This site posed the problem of gripping a helix with only a modest nonpolar face, ringed by charged side chains, while also satisfying the polar backbone of the loop beside it. The target was subunit 6 of the cytochrome b-c1 complex from Trichuris, and the binder was an antibody Fv. All structures and binding effects here were predicted, and may be mistaken.

Target sequence: MAEEEIQDPLQKLREKCKEDPCGKFVQALGVCTERVLSRKSTEENCHDEVVDLMTCVDKCAVSRAFKMLK

Starting design: VH: EVQLVESGGDLVKPGGSLKLSCAASGFTFSNYMMSWVRQTPDKRLEWVATITSDGSKTYYPDTVKGRFTISRDNAKNTLYLQMSSLKSEDTAMYYCTRIGNPGQPNFLWMDYWGQGTSVTVSS VL: NIMMTQSPSSLAVSAGEKVTMNCKSSQSLYNSNVQLILLAWYQQKPGQSPKLLIYWASNRASGVPDRFTGSGSGTDFTLTISSVQTEDLAVYYCHQLLRLDSRTFGGGTKLEIK

Structure prediction before any mutation:
């Protein structure tokens, strides 16, 4: 019996977008996160990196979702 | 395919020393942070050590700090754990783990685990 | 160290049933500097090594079926399996990463299939 689950296409599109084309923003956030978490306390944050990643992912996922509706 | 193969587990007496090895293949070892996690006989998981990709920084919980040393040889694709002043509480299955790197969505989490090598500390 | 408490310690259900298990941390796992919830779930099937299941509280790792859902925030987290399959027999661990020198696991929840 093959599993036929209700697909969560928007979440899957967002994950694919993190690999391509948004991989460089995932990397930038990861580098920042590792640096912040290596310290007991710091004023450094990763807000710009989060915004950059989410902006890329949102644009990519919306674009691909519209193509699927046509 | 990513493979992590631990070795060097043994039966040792309290106060003894042991060096574990983990042979890595199927990925660019020098790009990844690596870690050791142990599973005690009661099935609890305990993080033991982490080392940065270039080996420049190491992290330990207080339970093993000063007794255990994580190290790596990037030319040999090998991770090590030197254990000393061993106690019965150190009895566990020791897993070599890879930590996802910043280019991955799951970065900082342990994404691949070896099969483990068994260490028993008993008089 | 941050204490991670899981409940229940074990449970048994029939295939097809919904399962919910909980994880509670002694401190908030949200880090505002990185805007991430520093929690993951691991699955360990009998005779196997642990496998990453959920990261950042709610993201499924590659290859993890849609029936697995992570949720929660702050100090209270939930792993839900919407329709348990026989291959889901495992111990499930939550794991926190507040700092690189602070990585602790919960005591685990053992899931059995009747």
């Amino acid at each position: 019996m093959a599993e036929e689950e209700i697909q969560d296409p928007l979440q899957k599109l967002r994950e694919k977008c993190k690999e391509d084309p948004c991989g460089k923003f995932v990397q930038a956030l990861g580098v920042c996160t590792e640096r912040v978490l290596s310290r007991k306390s710091t004023e450094e944050n990763c807000h710009d990196e989060v915004v950059d990643l989410m902006t890329c992912v949102d644009k990519c996922a919306v674009s691909r979702a519209f193509k699927m509706l046509k | 395919e990513v493979q992590l193969v631990e070795s060097g587990g043994d039966l040792v007496k309290p106060g003894g020393s042991l060096k574990l090895s983990c042979a890595a293949s199927g990925f660019t070892f020098s790009n990844y942070m690596m870690s050791w996690v142990r599973q005690t006989p009661d099935k609890r998981l305990e993080w033991v050590a982490t080392i940065t990709s270039d080996g420049s920084k190491t992290y330990y919980p207080d339970t093993v700090k000063g007794r255990f040393t994580i190290s790596r040889d990037n030319a040999k694709n090998t991770l090590y754990l030197q254990m000393s002043s061993l106690k019965s509480e150190d009895t566990a299955m020791y897993y070599c783990t890879r930590i996802g790197n910043p280019g991955q969505p799951n970065f900082l989490w342990m994404d691949y685990w070896g099969q483990g090598t068994s260490v028993t500390v008993s008089s | 160290n941050i204490m991670m408490t899981q409940s229940p310690s074990s449970l048994a259900v029939s295939a097809g049933e919904k399962v919910t298990m909980n994880c509670k941390s002694s401190q908030s796992l949200y880090n505002s500097n990185v805007q991430l919830i520093l929690l993951a779930w691991y699955q360990q099937k009998p005779g196997q090594s642990p496998k990453l299941l959920i990261y950042w509280a709610s993201n499924r790792a590659s290859g993890v079926p849609d029936r697995f859902t992570g949720s929660g925030s702050g100090t209270d987290f939930t792993l839900t399996i919407s329709s348990v399959q026989t291959e889901d027999l495992a111990v499930y661990y939550c794991h926190q990463l507040l700092r690189l020198d602070s990585r602790t696991f919960g005591g685990g929840t053992k899931l059995e299939i009747k």

HC and LC mark the antibody's heavy and light chains, and residues without either label belong to the target. Numbering is sequential along each chain.

## Trial 1: HC F107Y

HC Phe107, in CDR-H3, lay against Leu29, Gly30 and Thr33 on the target helix. Once F107Y was introduced, the predicted interaction weakened. The variant could not be placed reliably, but the added hydroxyl may have lacked room or a polar partner.

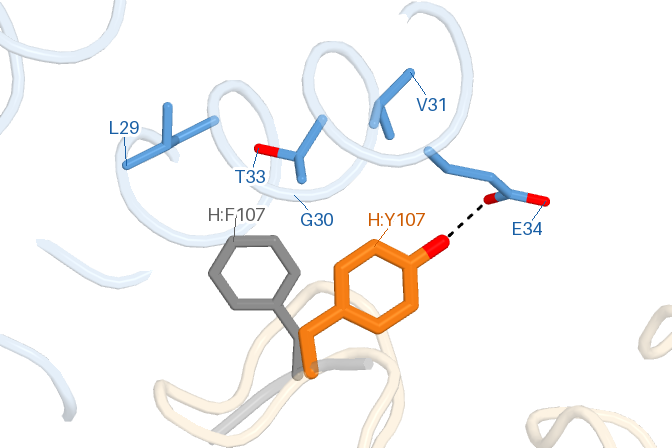
HC F107Y is shown near Leu29, Gly30 and Thr33, with the old side chain gray, the new one orange and target residues blue. Dashes in these pictures mark polar contacts in a single prediction; the text follows the consensus of the predictions, so the two can differ.

## Trial 2: HC G103Y

HC Gly103, in the same loop, only grazed Val26 and Gln27. What G103Y did to modelled binding was weaken it. No dependable structure emerged, though a large ring could plausibly have crowded the helix.

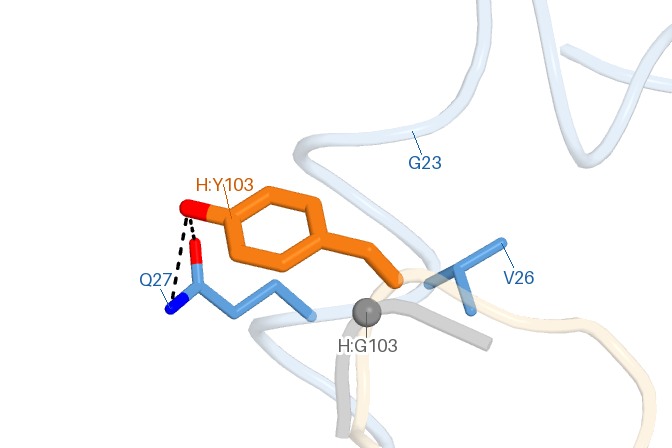
HC G103Y is shown with Gly23, Val26 and Gln27.

## Trial 3: LC V34I

LC Val34, in CDR-L1, nestled among Thr33, Val36 and Cys46. When V34I was introduced, the predicted complex was weaker. Its geometry was uncertain, but perhaps valine already filled the space between helix and loop.

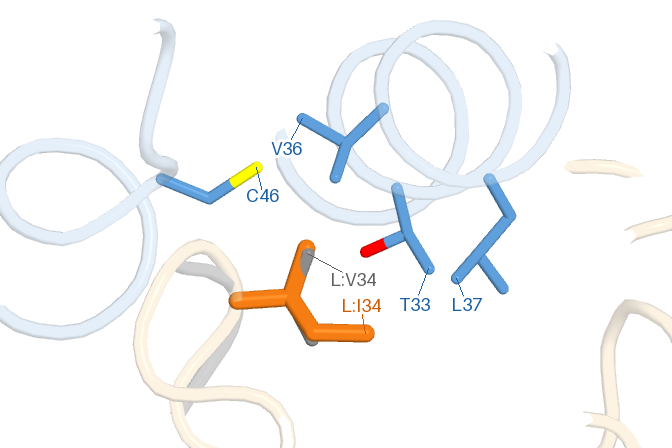
LC V34I is shown with Thr33, Val36, Leu37 and Cys46.

## Trial 4: LC L97Y

LC Leu97, in CDR-L3, just brushed Leu37. Once it became tyrosine, the computed interaction weakened. With no trustworthy arrangement to inspect, the contacts offered no explanation.

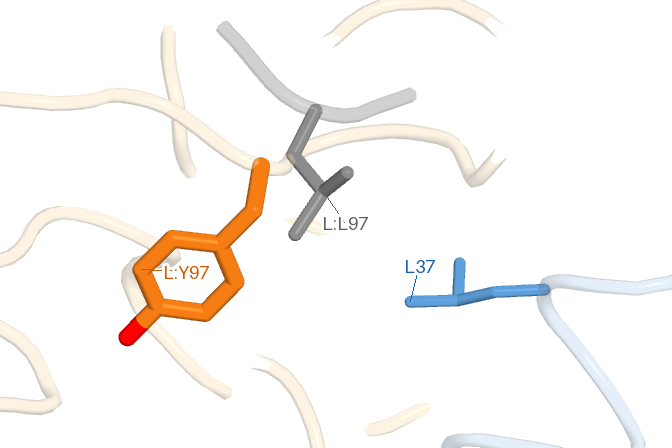
LC L97Y is shown beside Leu37.

## Trial 5: LC N33Q

LC Asn33, in CDR-L1, touched Glu44 and Asn45, hydrogen-bonded to the Glu44 backbone, and paired its own backbone with that of Cys46. What N33Q did to predicted binding was strengthen it, and the variant became the parent.

Glutamine kept those hydrogen bonds, added one to the Thr42 backbone and leaned on Val36. Its extra methylene probably carried the amide farther into the target loop, where main-chain groups offered partners.

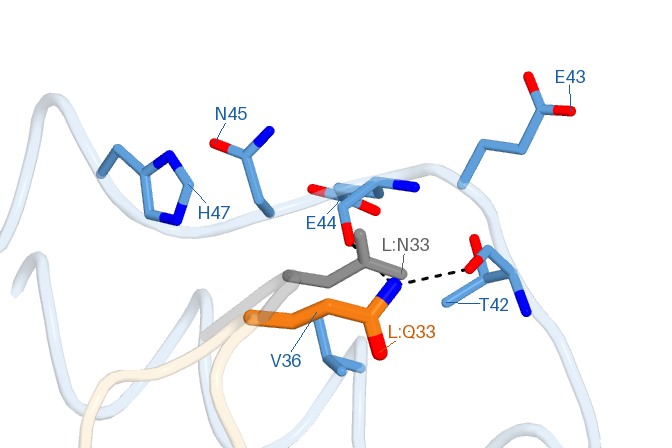
LC N33Q is shown with Val36, Thr42, Glu44 and Asn45.

## Trial 6: HC P102G, LC Q35R and LC R99P

HC Pro102, in CDR-H3, covered Gln27, Gly30 and Val31, with a main-chain hydrogen bond to Gln27. LC Gln35 met His47 and Val50, while LC Arg99 rested against the like-charged Lys40. When the three became glycine, arginine and proline respectively, the modelled complex was far weaker.

It had no well-defined binding mode. Glycine and proline substitutions can both reshape loops, but no single mutation could be blamed.

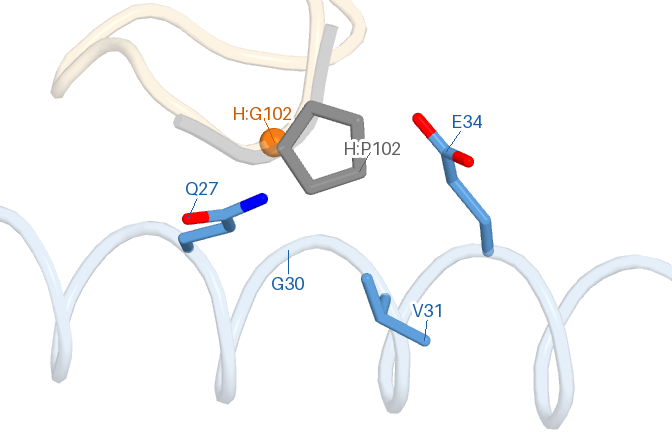
HC P102G is shown with Gln27, Gly30, Val31 and Glu34.

## Trial 7: HC P102H

Here HC Pro102, over Gln27, Gly30 and Val31, changed alone. Once P102H was introduced, the predicted interaction persisted essentially unaltered, and the parent was retained.

Histidine touched the same residues and hydrogen-bonded to Glu34, but the main-chain bond to Gln27 disappeared. Gain and loss may have roughly cancelled.

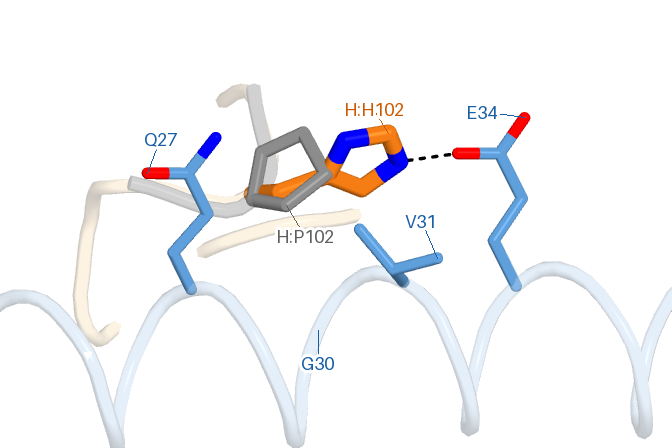
HC P102H is shown with Gln27, Gly30, Val31 and Glu34.

## Trial 8: HC F107V

In the parent, HC Phe107 spanned Val26, Leu29, Gly30 and Thr33. What F107V did to computed binding was weaken it.

Valine reached only Gly30. Elsewhere, HC Leu108 picked up Leu37 and HC Met33 lost Glu34. A glycine leaves a shallow hollow on a helix, and a broad ring probably covered this hollow and its rim better than a branched aliphatic group could.

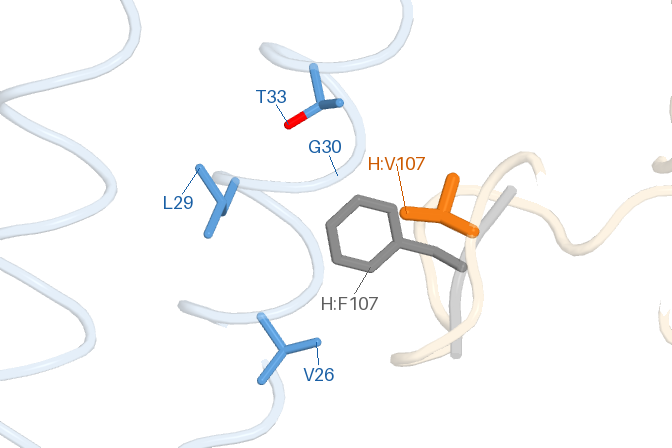
HC F107V is shown with Val26, Leu29, Gly30 and Thr33.

## Trial 9: HC L108H, LC Q33L and LC V34L

HC Leu108 sat on Thr33 and Glu34, LC Gln33 bonded to the target loop's backbone, and LC Val34 contacted Thr33, Val36 and Cys46. When histidine replaced the first and leucine the other two, the predicted complex was far weaker.

The new contacts could not be established. Leucine cannot make glutamine's side-chain hydrogen bonds, a plausible cost, though either accompanying mutation might have mattered as much.

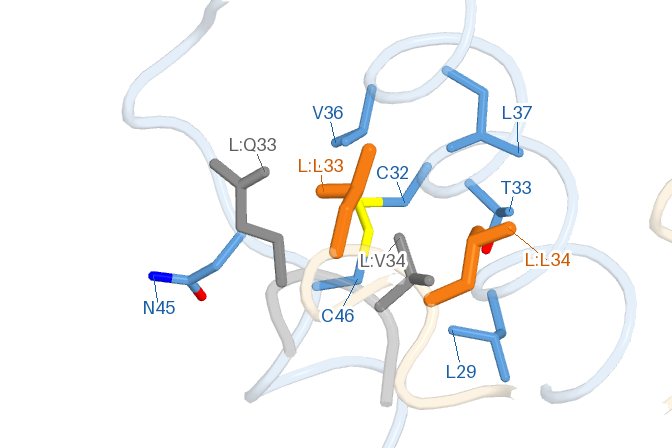
LC Q33L and LC V34L are shown near Thr33, Val36, Asn45 and Cys46, with the variant laid onto the parent's pose.

## Trial 10: LC V34A

LC Val34, between Thr33, Val36 and Cys46, was trimmed to alanine. Once V34A was introduced, the modelled interaction weakened sharply.

Alanine kept only Thr33, and new contacts from LC Gln33 to Glu44 and LC Leu36 to Thr33 did not compensate. Since isoleucine had also fared poorly, this niche seemed closely matched to valine's size.

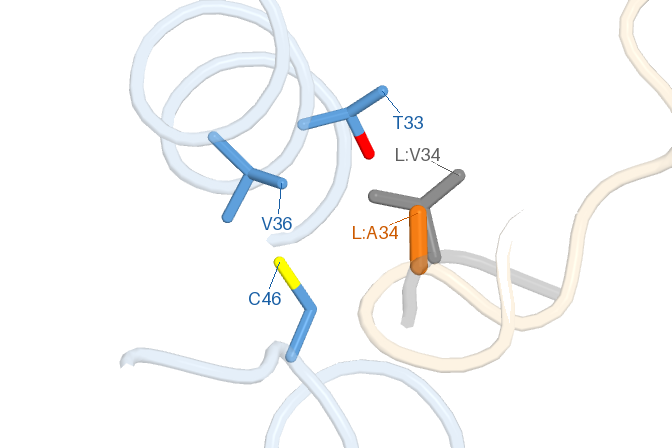
LC V34A is shown with Thr33, Val36 and Cys46.

## Trial 11: HC P102L

HC Pro102 still lay across Gln27, Gly30 and Val31, its backbone bonded to that of Gln27. What P102L did to predicted binding was strengthen it greatly, making this the new parent.

Leucine gave up Gln27 and settled against Gly30, Val31 and Glu34. HC Pro105 gained contact with Lys18, while HC Met33 lost Glu34. Histidine had also removed the proline and reached Glu34 without benefit, so the likelier cause was leucine's nonpolar fit beside Gly30 and Val31.

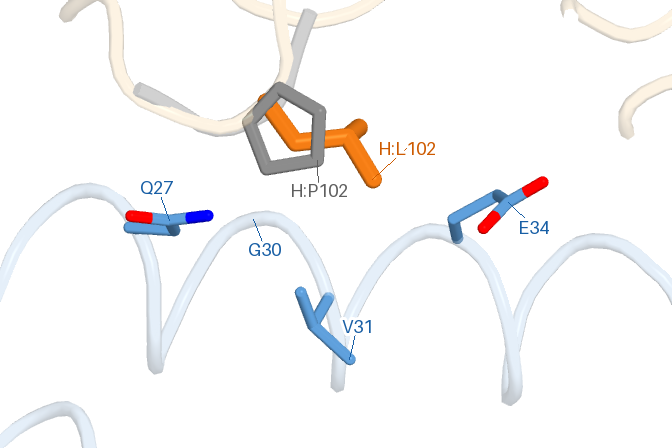
HC P102L is shown with Gln27, Gly30, Val31 and Glu34.

## Trial 12: HC Y59S, HC L102I and LC Q35Y

HC Tyr59, in CDR-H2, skimmed Ser38, HC Leu102 covered Gly30, Val31 and Glu34, and LC Gln35 touched Val50. When they became serine, isoleucine and tyrosine respectively, the computed complex was far weaker.

HC Ser59 made no lasting contact, HC Ile102 exchanged Glu34 for Gln27, and LC Tyr35 kept Val50 while hydrogen-bonding to His47. Meanwhile HC Pro105 lost Lys18, and HC Phe107 lost Val26 and Leu29. CDR-H3 had apparently shifted on the helix, although which mutation moved it was unresolved.

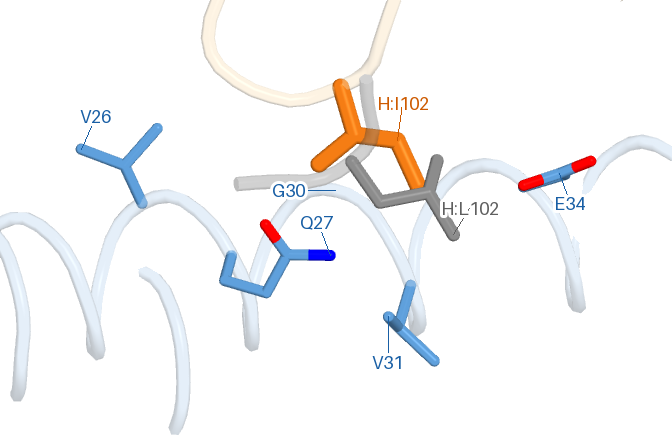
HC L102I is shown with Gln27, Gly30, Val31 and Glu34.

## Trial 13: HC G103S, HC P105W and LC N59Y

HC Gly103 scarcely reached Gly23, Val26 and Gln27, HC Pro105 rested on Lys18 and Glu19, and LC Asn59, in CDR-L2, hydrogen-bonded to Glu15. Once serine, tryptophan and tyrosine took their respective places, the predicted interaction strengthened, and all three were carried forward.

HC Ser103 met Gln27, HC Trp105 stretched from Lys18 to Leu29 and Leu53, and LC Tyr59 lay against Glu15 without the hydrogen bond. Burial of the leucines under the indole was an attractive explanation, but the tryptophan was never tested alone.

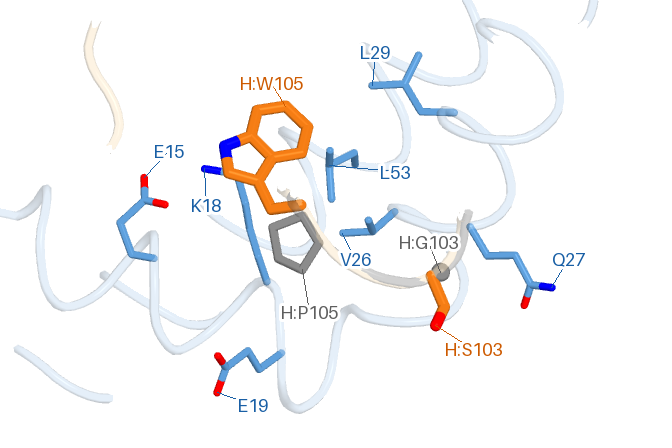
HC P105W and HC G103S are shown with Lys18, Gln27, Leu29 and Leu53.

## Trial 14: HC S103A

HC Ser103 lay against Gln27. What S103A did to modelled binding was leave it about as it was, so the parent kept serine. Alanine made the same contact, suggesting that the hydroxyl contributed little and, given the earlier tyrosine, that small size mattered more.

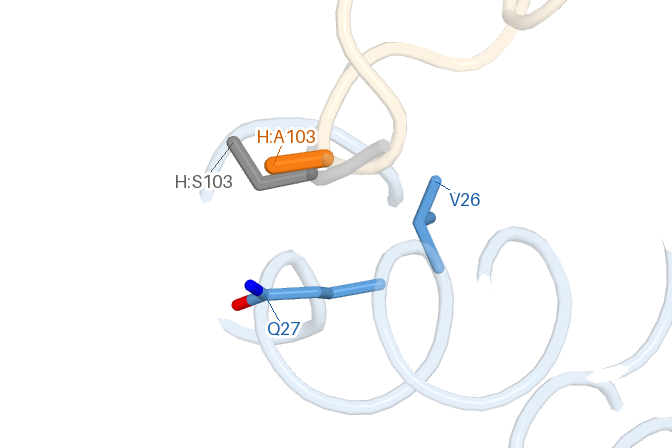
HC S103A is shown with Val26 and Gln27.

## Trial 15: HC F107I

HC Phe107 still covered Val26, Leu29, Gly30 and Thr33. When F107I was introduced, the predicted complex was far weaker, with no clear placement on the target. Taken with tyrosine and valine, this suggested a need for a flat, wholly nonpolar ring, which hydrophobic bulk alone could not meet.

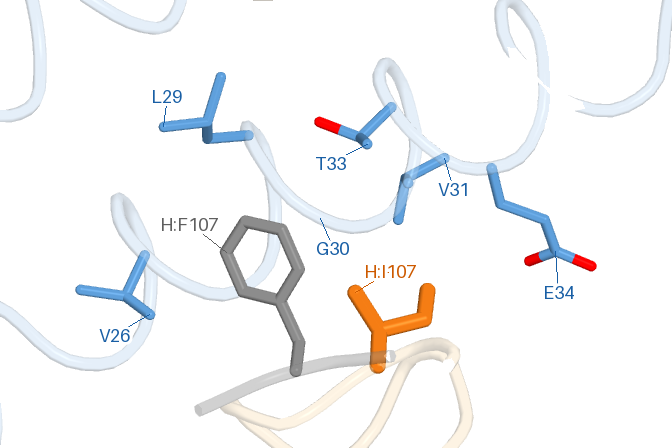
HC F107I is shown with Val26, Leu29, Gly30 and Thr33.

## The final design

The best design came from trial 13 and carried HC P102L, G103S and P105W with LC N33Q and N59Y. It was predicted to bind far better than the start, through a confidently modelled interface.

Final sequence: VH: EVQLVESGGDLVKPGGSLKLSCAASGFTFSNYMMSWVRQTPDKRLEWVATITSDGSKTYYPDTVKGRFTISRDNAKNTLYLQMSSLKSEDTAMYYCTRIGNLSQWNFLWMDYWGQGTSVTVSS VL: NIMMTQSPSSLAVSAGEKVTMNCKSSQSLYNSQVQLILLAWYQQKPGQSPKLLIYWASYRASGVPDRFTGSGSGTDFTLTISSVQTEDLAVYYCHQLLRLDSRTFGGGTKLEIK

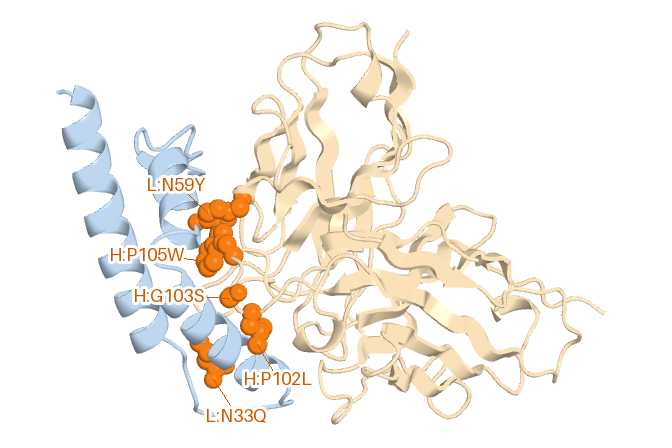
The whole final complex is shown with the target pale blue, the binder pale orange and side chains that differ from the start as orange spheres.

## What the predictions favored

Along the helix, the predictions favored closely fitted nonpolar side chains around Gly30: leucine at HC 102 and phenylalanine at HC 107. HC 103 suited a small residue, either serine or alanine. Tryptophan at HC 105 and tyrosine at LC 59 were supported only as part of a group.

Where helix met loop, they favored valine at LC 34 and glutamine at LC 33, whose amide reached the backbone of Thr42 and Glu44. The final model also retained contacts never tested singly, including HC Leu108 on Thr33 and Glu34, backbone hydrogen bonds from LC Ser32 to His47 and LC Leu100 to Leu37, and a salt bridge from LC Asp66 to Lys12.

The predictions argued against a hydroxyl or a branched aliphatic side chain at HC 107, tyrosine at HC 103 or LC 97, and either enlarging or shrinking LC Val34.